Mutations in a nanobody designed against a Lachnospiraceae lysozyme

The target was lysozyme from Lachnospiraceae: MIDVRRAVIKLDGFAEDDAEDIRRCLMTLYSVRVGEQPLDRDFGIDNSFLDRPVNIAKNLFALEVIEKTKKYEKRAEVDKVEYEFQKTGQMIPIIYLKKRGDEA

The starting nanobody, numbered sequentially, was: QVQLVESGGGLVQAGGSLRLSCAASGNIGKNNVRGWYRQTPGSQRELVATILPLANGKAGNTNYVDSVKGRFTISGDNAKNTVYLQMSSLKPEDTAVYYCNLMFIDSDTGRILEYWGQGTQVTVSS

Backbone model:
């Protein structure tokens, strides 16, 4: 099972104060479940797929992270998502982001 | 509507190779998860390989079930909306119906949509 709340965010190529601000915004985005933000129901991560088999769930989480980051954090672009497996059967996502290189 | 068309299945001797293709039509978004699953009679459909192409055309994360690692390769051609499964060193245990799968986020609802192909039979004789 993917432990979204323990996600690790790795930023590359950002100025230090920008990196701190972006990390804070992304932690909020990734920790909210879709439908929990009353002013924007699309904000956050759709967790409905976390019950799927692990190899499917990994790619669906990465897809969700890519699309939600594109929508809600215009300064960053997801480069890759990796997973650290734990003995409990949980996975901690490691989300690598870089500066968005071009237009929207 | 999204449609998936598989091709490339057939009969092959053990040790042989096949290349499966899955072309998608319709609006599938820029980012999508593609995959190949297989099923034998009396069993649940099992993931074989999956790929998430990244936005700038880079190969995304690929994942394989352990039994096919080193023998099968999933790849994509974004210009043709097509994914491939190159199967090498085929074994009789690889005999199954192979299904392609597509998932993406619906821009209107923010939800993941999932589509399946009709399946293509792969038979590996000993």

Nothing was measured in the lab; every structure and outcome was a computed prediction.

1. The predicted outcome for I to R at position 112, in CDR3, was a gain in binding over the starting design. The isoleucine had rested against target F49 and L60, whereas the arginine formed salt bridges with target D46 and E64 and a hydrogen bond to S48. Binder R111 also paired with target D42. Positive charge plausibly suited these acidic surroundings, and this design became the current lead.

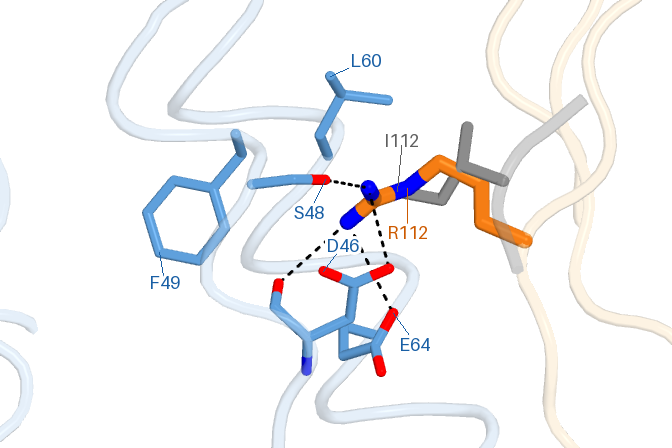
I to R at position 112, with the old side chain gray, the new one orange, and target D46, S48, F49, L60 and E64 blue. The close-ups each come from a single predicted structure, whose polar contacts are dashed; the text goes by what most predictions agree on, which may be fewer bonds.

2. After S to D at position 107, in CDR3, predicted binding was reduced. The serine had only grazed target K71, while the aspartate sat close to target E67. Repulsion between the carboxylates was the likely cost, and the mutation was dropped.

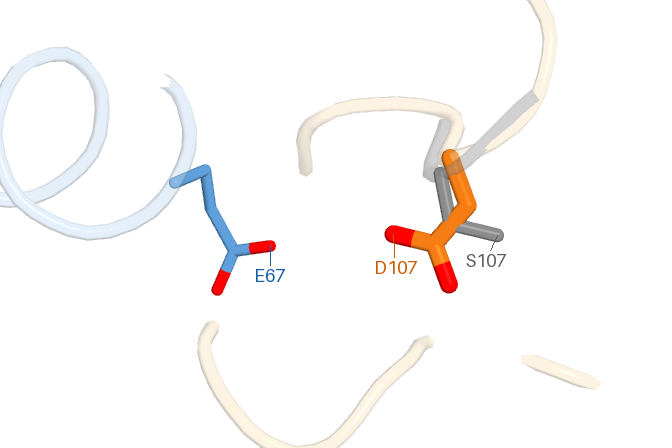
S to D at position 107, with target E67.

3. With S to K at position 107 and D to R at position 108, modelled binding came out weaker than for the current lead. The lysine approached the like charge of target K70, position 108 lost its backbone hydrogen bond to target K71, and binder R111 lost its salt bridge with target D42. Either mutation could have been responsible, and neither was kept.

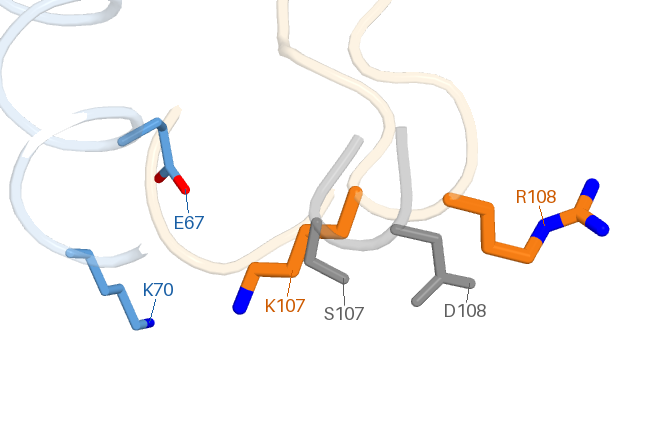
S to K at position 107 and D to R at position 108, with target E67 and K70.

4. For T to L at position 50, in CDR2, the prediction was a large loss against the current lead. The threonine had lain against target I56 and hydrogen bonded to target N59; the variant could not be placed reliably. Leucine lacks the hydroxyl and was probably too bulky for this spot.

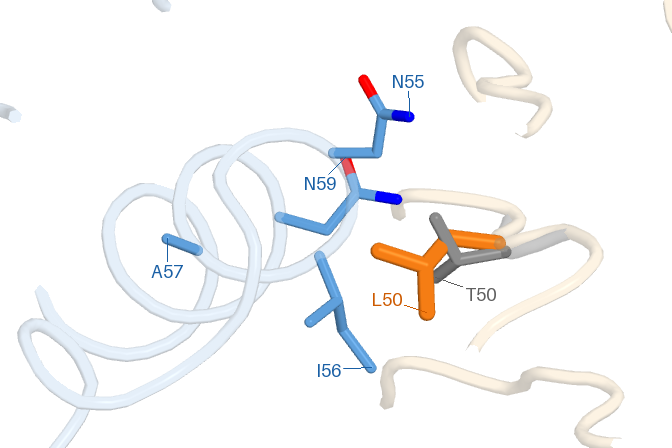
T to L at position 50, laid onto the earlier design's pose, with target N55, I56, A57 and N59.

5. After T to F at position 50 and A to K at position 59, both in CDR2, expected binding fell sharply. No dependable pose emerged. Binder A59 had made no consistent contact, so losing the threonine's hydrogen bond to target N59 and crowding the site with a ring seemed the simpler explanation, though the lysine's part was not isolated.

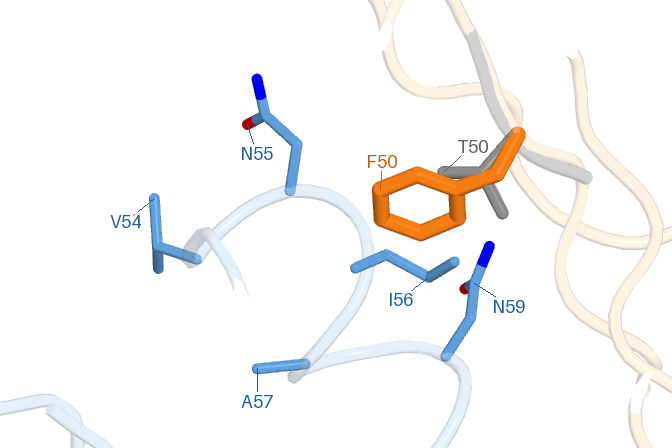
T to F at position 50, laid onto the earlier design's pose, with target V54, N55, I56, A57 and N59.

6. With I to F at position 28 and R to I at position 112, predicted binding about equalled that of the current lead, which stayed. Position 28, in CDR1, had no stable target contact either way. The restored isoleucine traded the arginine's polar bonds for packing against target F49 and L60, while binder N61 and N63 gained hydrogen bonds. Arginine was thus apparently dispensable in this combination.

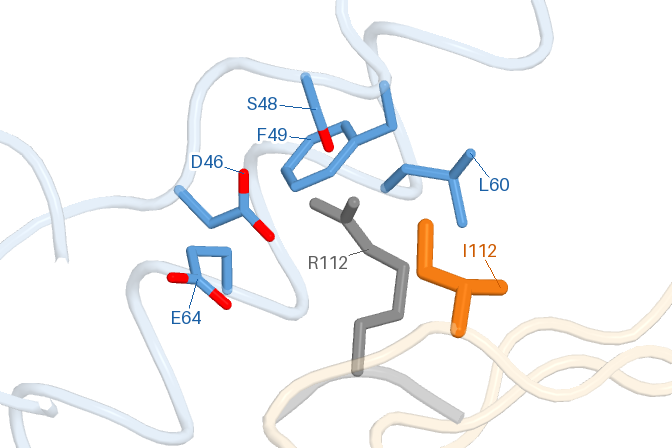
R to I at position 112, with target D46, S48, F49, L60 and E64.

7. The computed outcome for I to L at position 105 with R to V at position 112 was a large loss against the current lead. Binder I105, in CDR3, had leaned on target L63 and E67, and valine could not reproduce the arginine's salt bridges. The pose was too uncertain to show what either new side chain did.

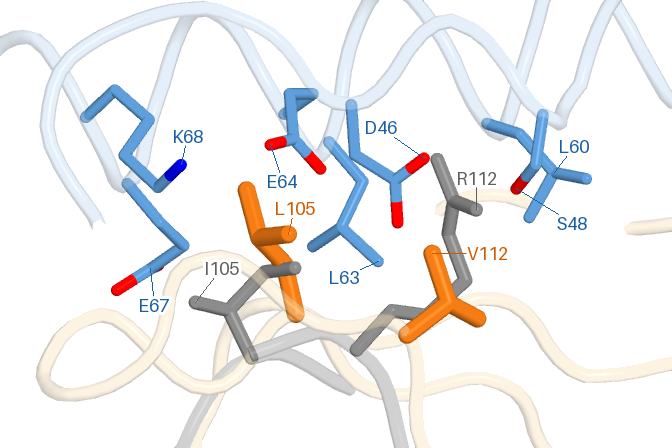
I to L at position 105 and R to V at position 112, laid onto the earlier design's pose, with target D46, S48, L60, L63, E64, E67 and K68.

8. After A to R at position 59 and R to G at position 112, predicted binding was greatly reduced. Again there was no trustworthy pose. Glycine offered neither arginine's polar bonds nor isoleucine's packing and may have loosened CDR3, but the added charge at binder position 59 could also have mattered.

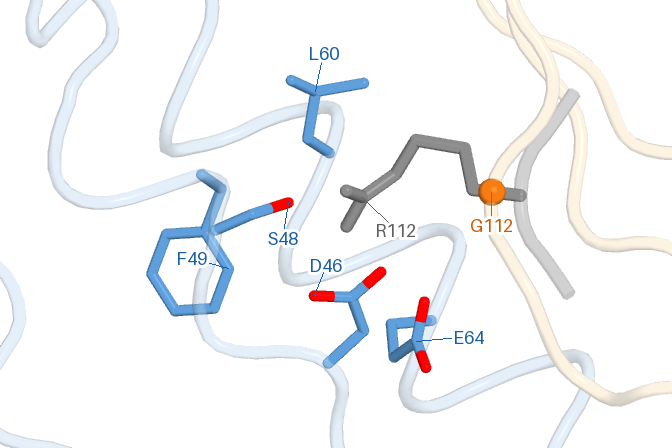
R to G at position 112, laid onto the earlier design's pose, with target D46, S48, F49, L60 and E64.

9. With N to D at position 31 and I to T at position 105, modelled binding came out far weaker than for the current lead. Binder N31, in CDR1, had hydrogen bonded to target E67, and binder I105 had covered target L63 and E67. The variant's placement was unreliable, but an acid facing E67 and a smaller, polar side chain over L63 were both plausible liabilities.

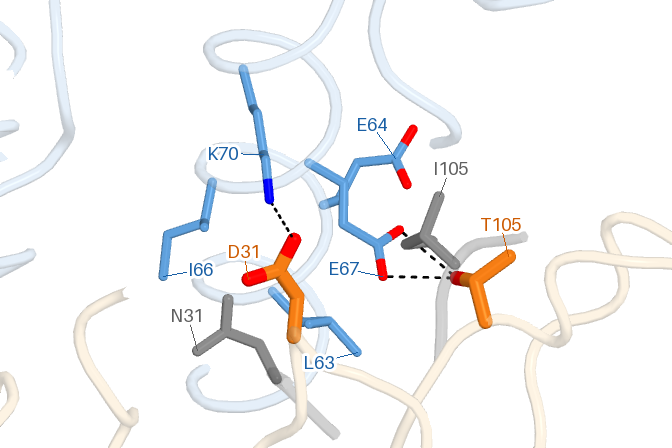
N to D at position 31 and I to T at position 105, with target L63, E64, I66, E67 and K70.

10. For P to G at position 53, in CDR2, the predicted outcome was a gain, and this design became the current lead. Neither residue held a contact with the target. The changes elsewhere did not explain the result: binder R111 lost its salt bridge with target D42, and binder K58 came near target K98. Glycine may simply have let the loop settle more comfortably.

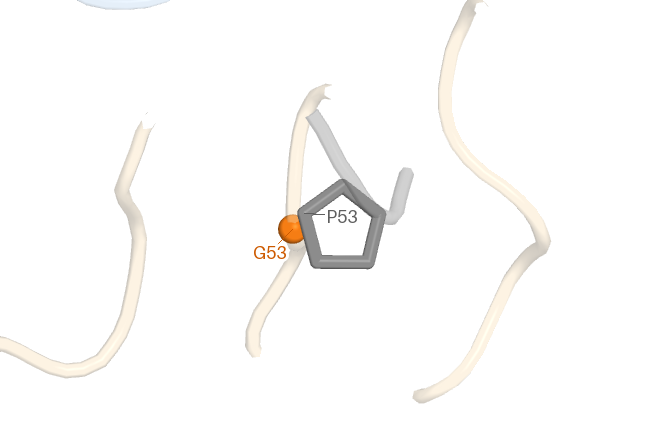
P to G at position 53, with no target residue near enough to draw.

11. After V to H at position 33, in CDR1, and L to Q at position 52, in CDR2, expected binding dropped steeply. The valine had nestled among target I56, N59, L60 and L63; the histidine lost L63 and hydrogen bonded to N59. The glutamine lay against target N59 as the leucine had, but binder T50 lost its hold on target I56 and N59. Together, the polar replacements seemed to disturb a closely fitted patch.

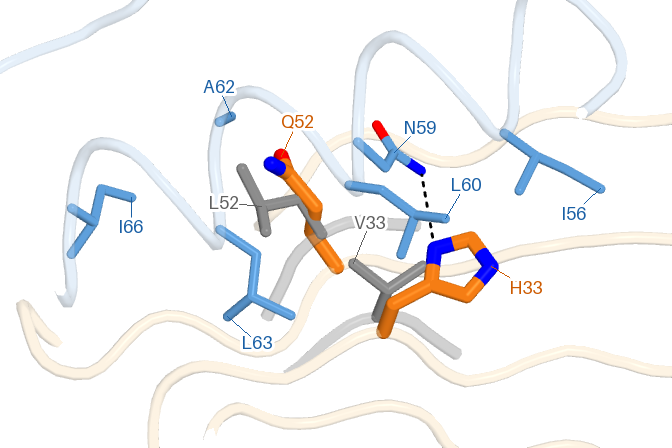
V to H at position 33 and L to Q at position 52, with target I56, N59, L60, A62, L63 and I66.

12. With L to Y at position 52, predicted binding came out far weaker than for the current lead. The leucine had fitted against target N59, and the tyrosine variant found no convincing pose. The ring was perhaps too large for the space beside that helix.

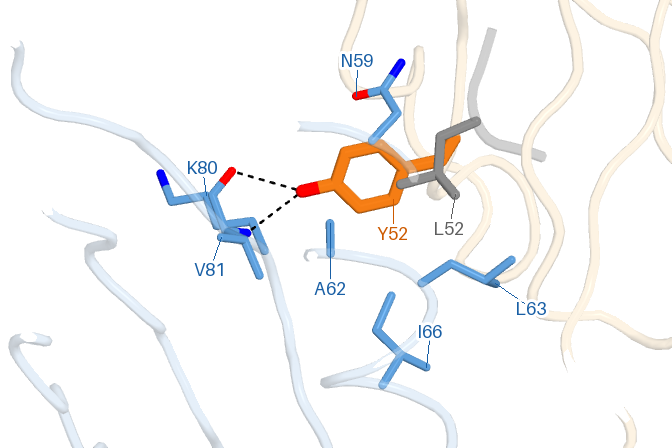
L to Y at position 52, with target N59, A62, L63, I66, K80 and V81.

13. The computed outcome for T to S at position 109, in CDR3, was a wash, and the current lead stayed. Both residues only brushed target D42, so the threonine's methyl group apparently contributed little.

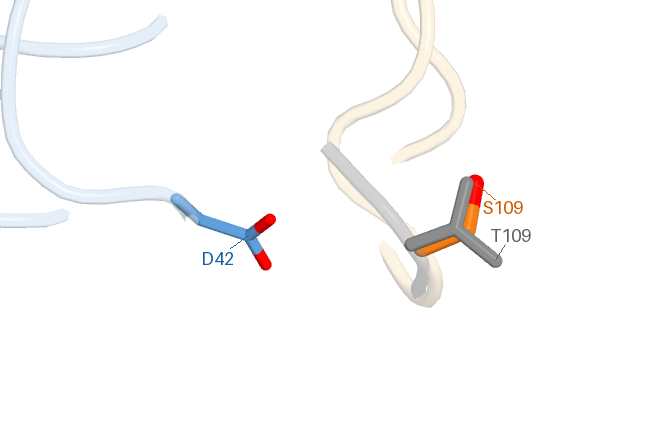
T to S at position 109, with target D42.

14. After L to D at position 52, modelled binding was much reduced. The aspartate scarcely reached target N59, against which the leucine had packed. Binder V33 also lost contact with target I56, binder K58 its salt bridge with target D79, and binder N61 its backbone hydrogen bond to target N59. Taken with the other replacements, this suggested a need for a medium-sized nonpolar side chain.

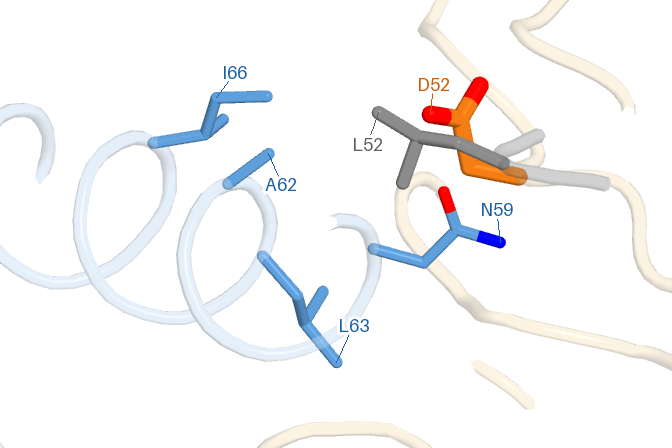
L to D at position 52, with target N59, A62, L63 and I66.

15. With I to V at position 51, in CDR2, predicted binding came out level with the current lead, and the mutation was not kept. Either side chain merely skimmed target N59. The salt bridge between binder K58 and target D79 disappeared without evident cost, suggesting that it was not essential.

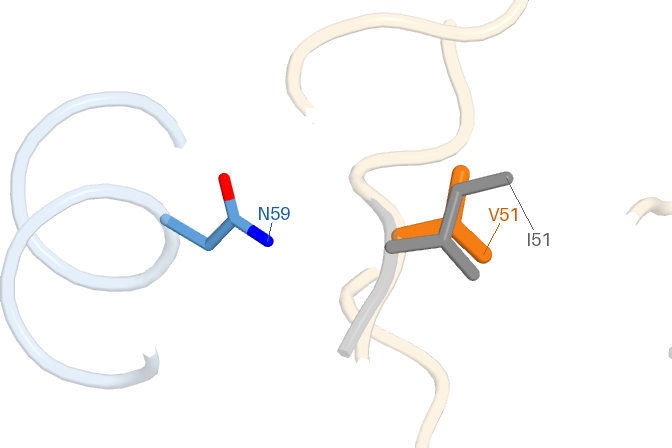
I to V at position 51, with target N59.

16. For I to L at position 105 with R to V at position 112, now on the lead carrying G53, the prediction was a loss. The leucine kept the contacts with target L63, E64 and E67 and added K68. The valine exchanged a salt bridge to target D46 and a hydrogen bond to S48 for packing on D46 and F49 and a backbone hydrogen bond to D46. Lost charge pairing or altered shape could have been the cause; the mutations were never separated.

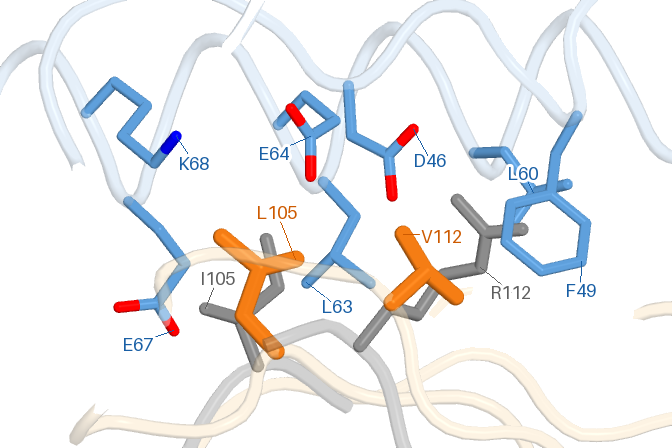
I to L at position 105 and R to V at position 112, with target D46, F49, L60, L63, E64, E67 and K68.

17. After F to H at position 104, in CDR3, expected binding was essentially unchanged, and the phenylalanine stayed. Both rings made only glancing contact with target L63, which probably explained the tolerance. Nearby, binder R112 regained its salt bridge with target E64 as binder I105 lost contact with that residue.

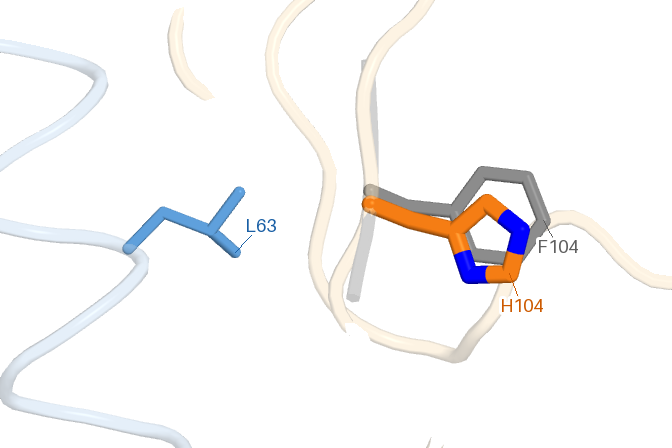
F to H at position 104, with target L63.

18. With I to F at position 28 and G to L at position 110, predicted binding came out stronger than for the current lead, and both mutations were kept. In CDR3, the glycine had hardly reached target D42 and K68, whereas the leucine packed against both and against K71, presumably using the lysines' aliphatic stems. Binder F28 made no lasting contact, though binder N31 gained packing on target I66. The contacts pointed toward the leucine, but no design tested it alone.

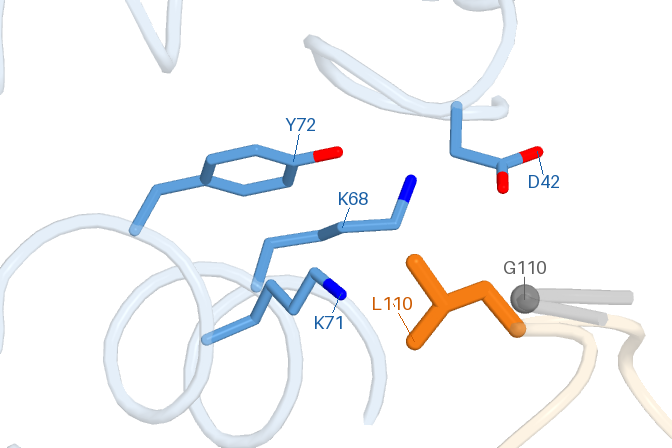
G to L at position 110, with target D42, K68, K71 and Y72.

That design was the best overall, with far better predicted binding than the start and a confidently modelled interface. It carried F28, G53, L110 and R112: QVQLVESGGGLVQAGGSLRLSCAASGNFGKNNVRGWYRQTPGSQRELVATILGLANGKAGNTNYVDSVKGRFTISGDNAKNTVYLQMSSLKPEDTAVYYCNLMFIDSDTLRRLEYWGQGTQVTVSS

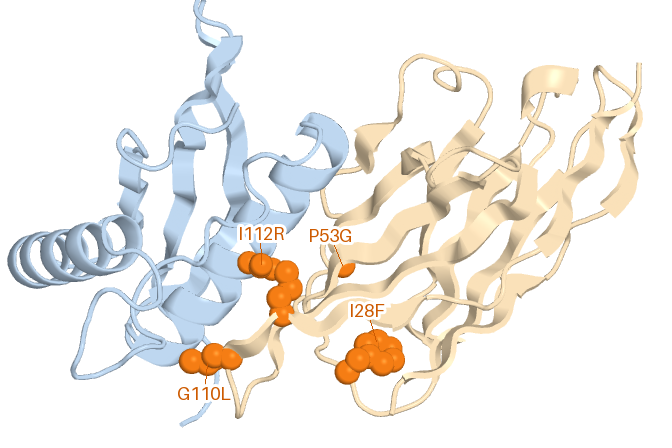
The whole final complex, with the target pale blue, the binder pale orange and the side chains that differ from the start as orange spheres.

The predictions favored a binder that covered the target's helical face around I56, N59, L60 and L63 with snug nonpolar side chains, supplied by binder V33, L47, L52, M103 and I105. Small polar residues complemented them: binder T50 and N61 hydrogen bonded to target N59, binder N63 to target N55 and K58, and binder N31 to target E67. They also favored glycine at binder position 53 and, together with F28, leucine at 110. Arginine at 112 was a gain, although it retained only packing on target F49 in the final model, so its salt bridges were not a fixed feature.

The predictions disfavored bulk at binder position 50, an aromatic or acidic residue at 52, and an acid at 107. Paired mutations that made 33 or 105 polar, put an acid at 31, added positive charge at 59 or at 107 and 108, or shrank 112 to valine or glycine also fared poorly. Conservative changes at 51, 104 and 109 made little difference.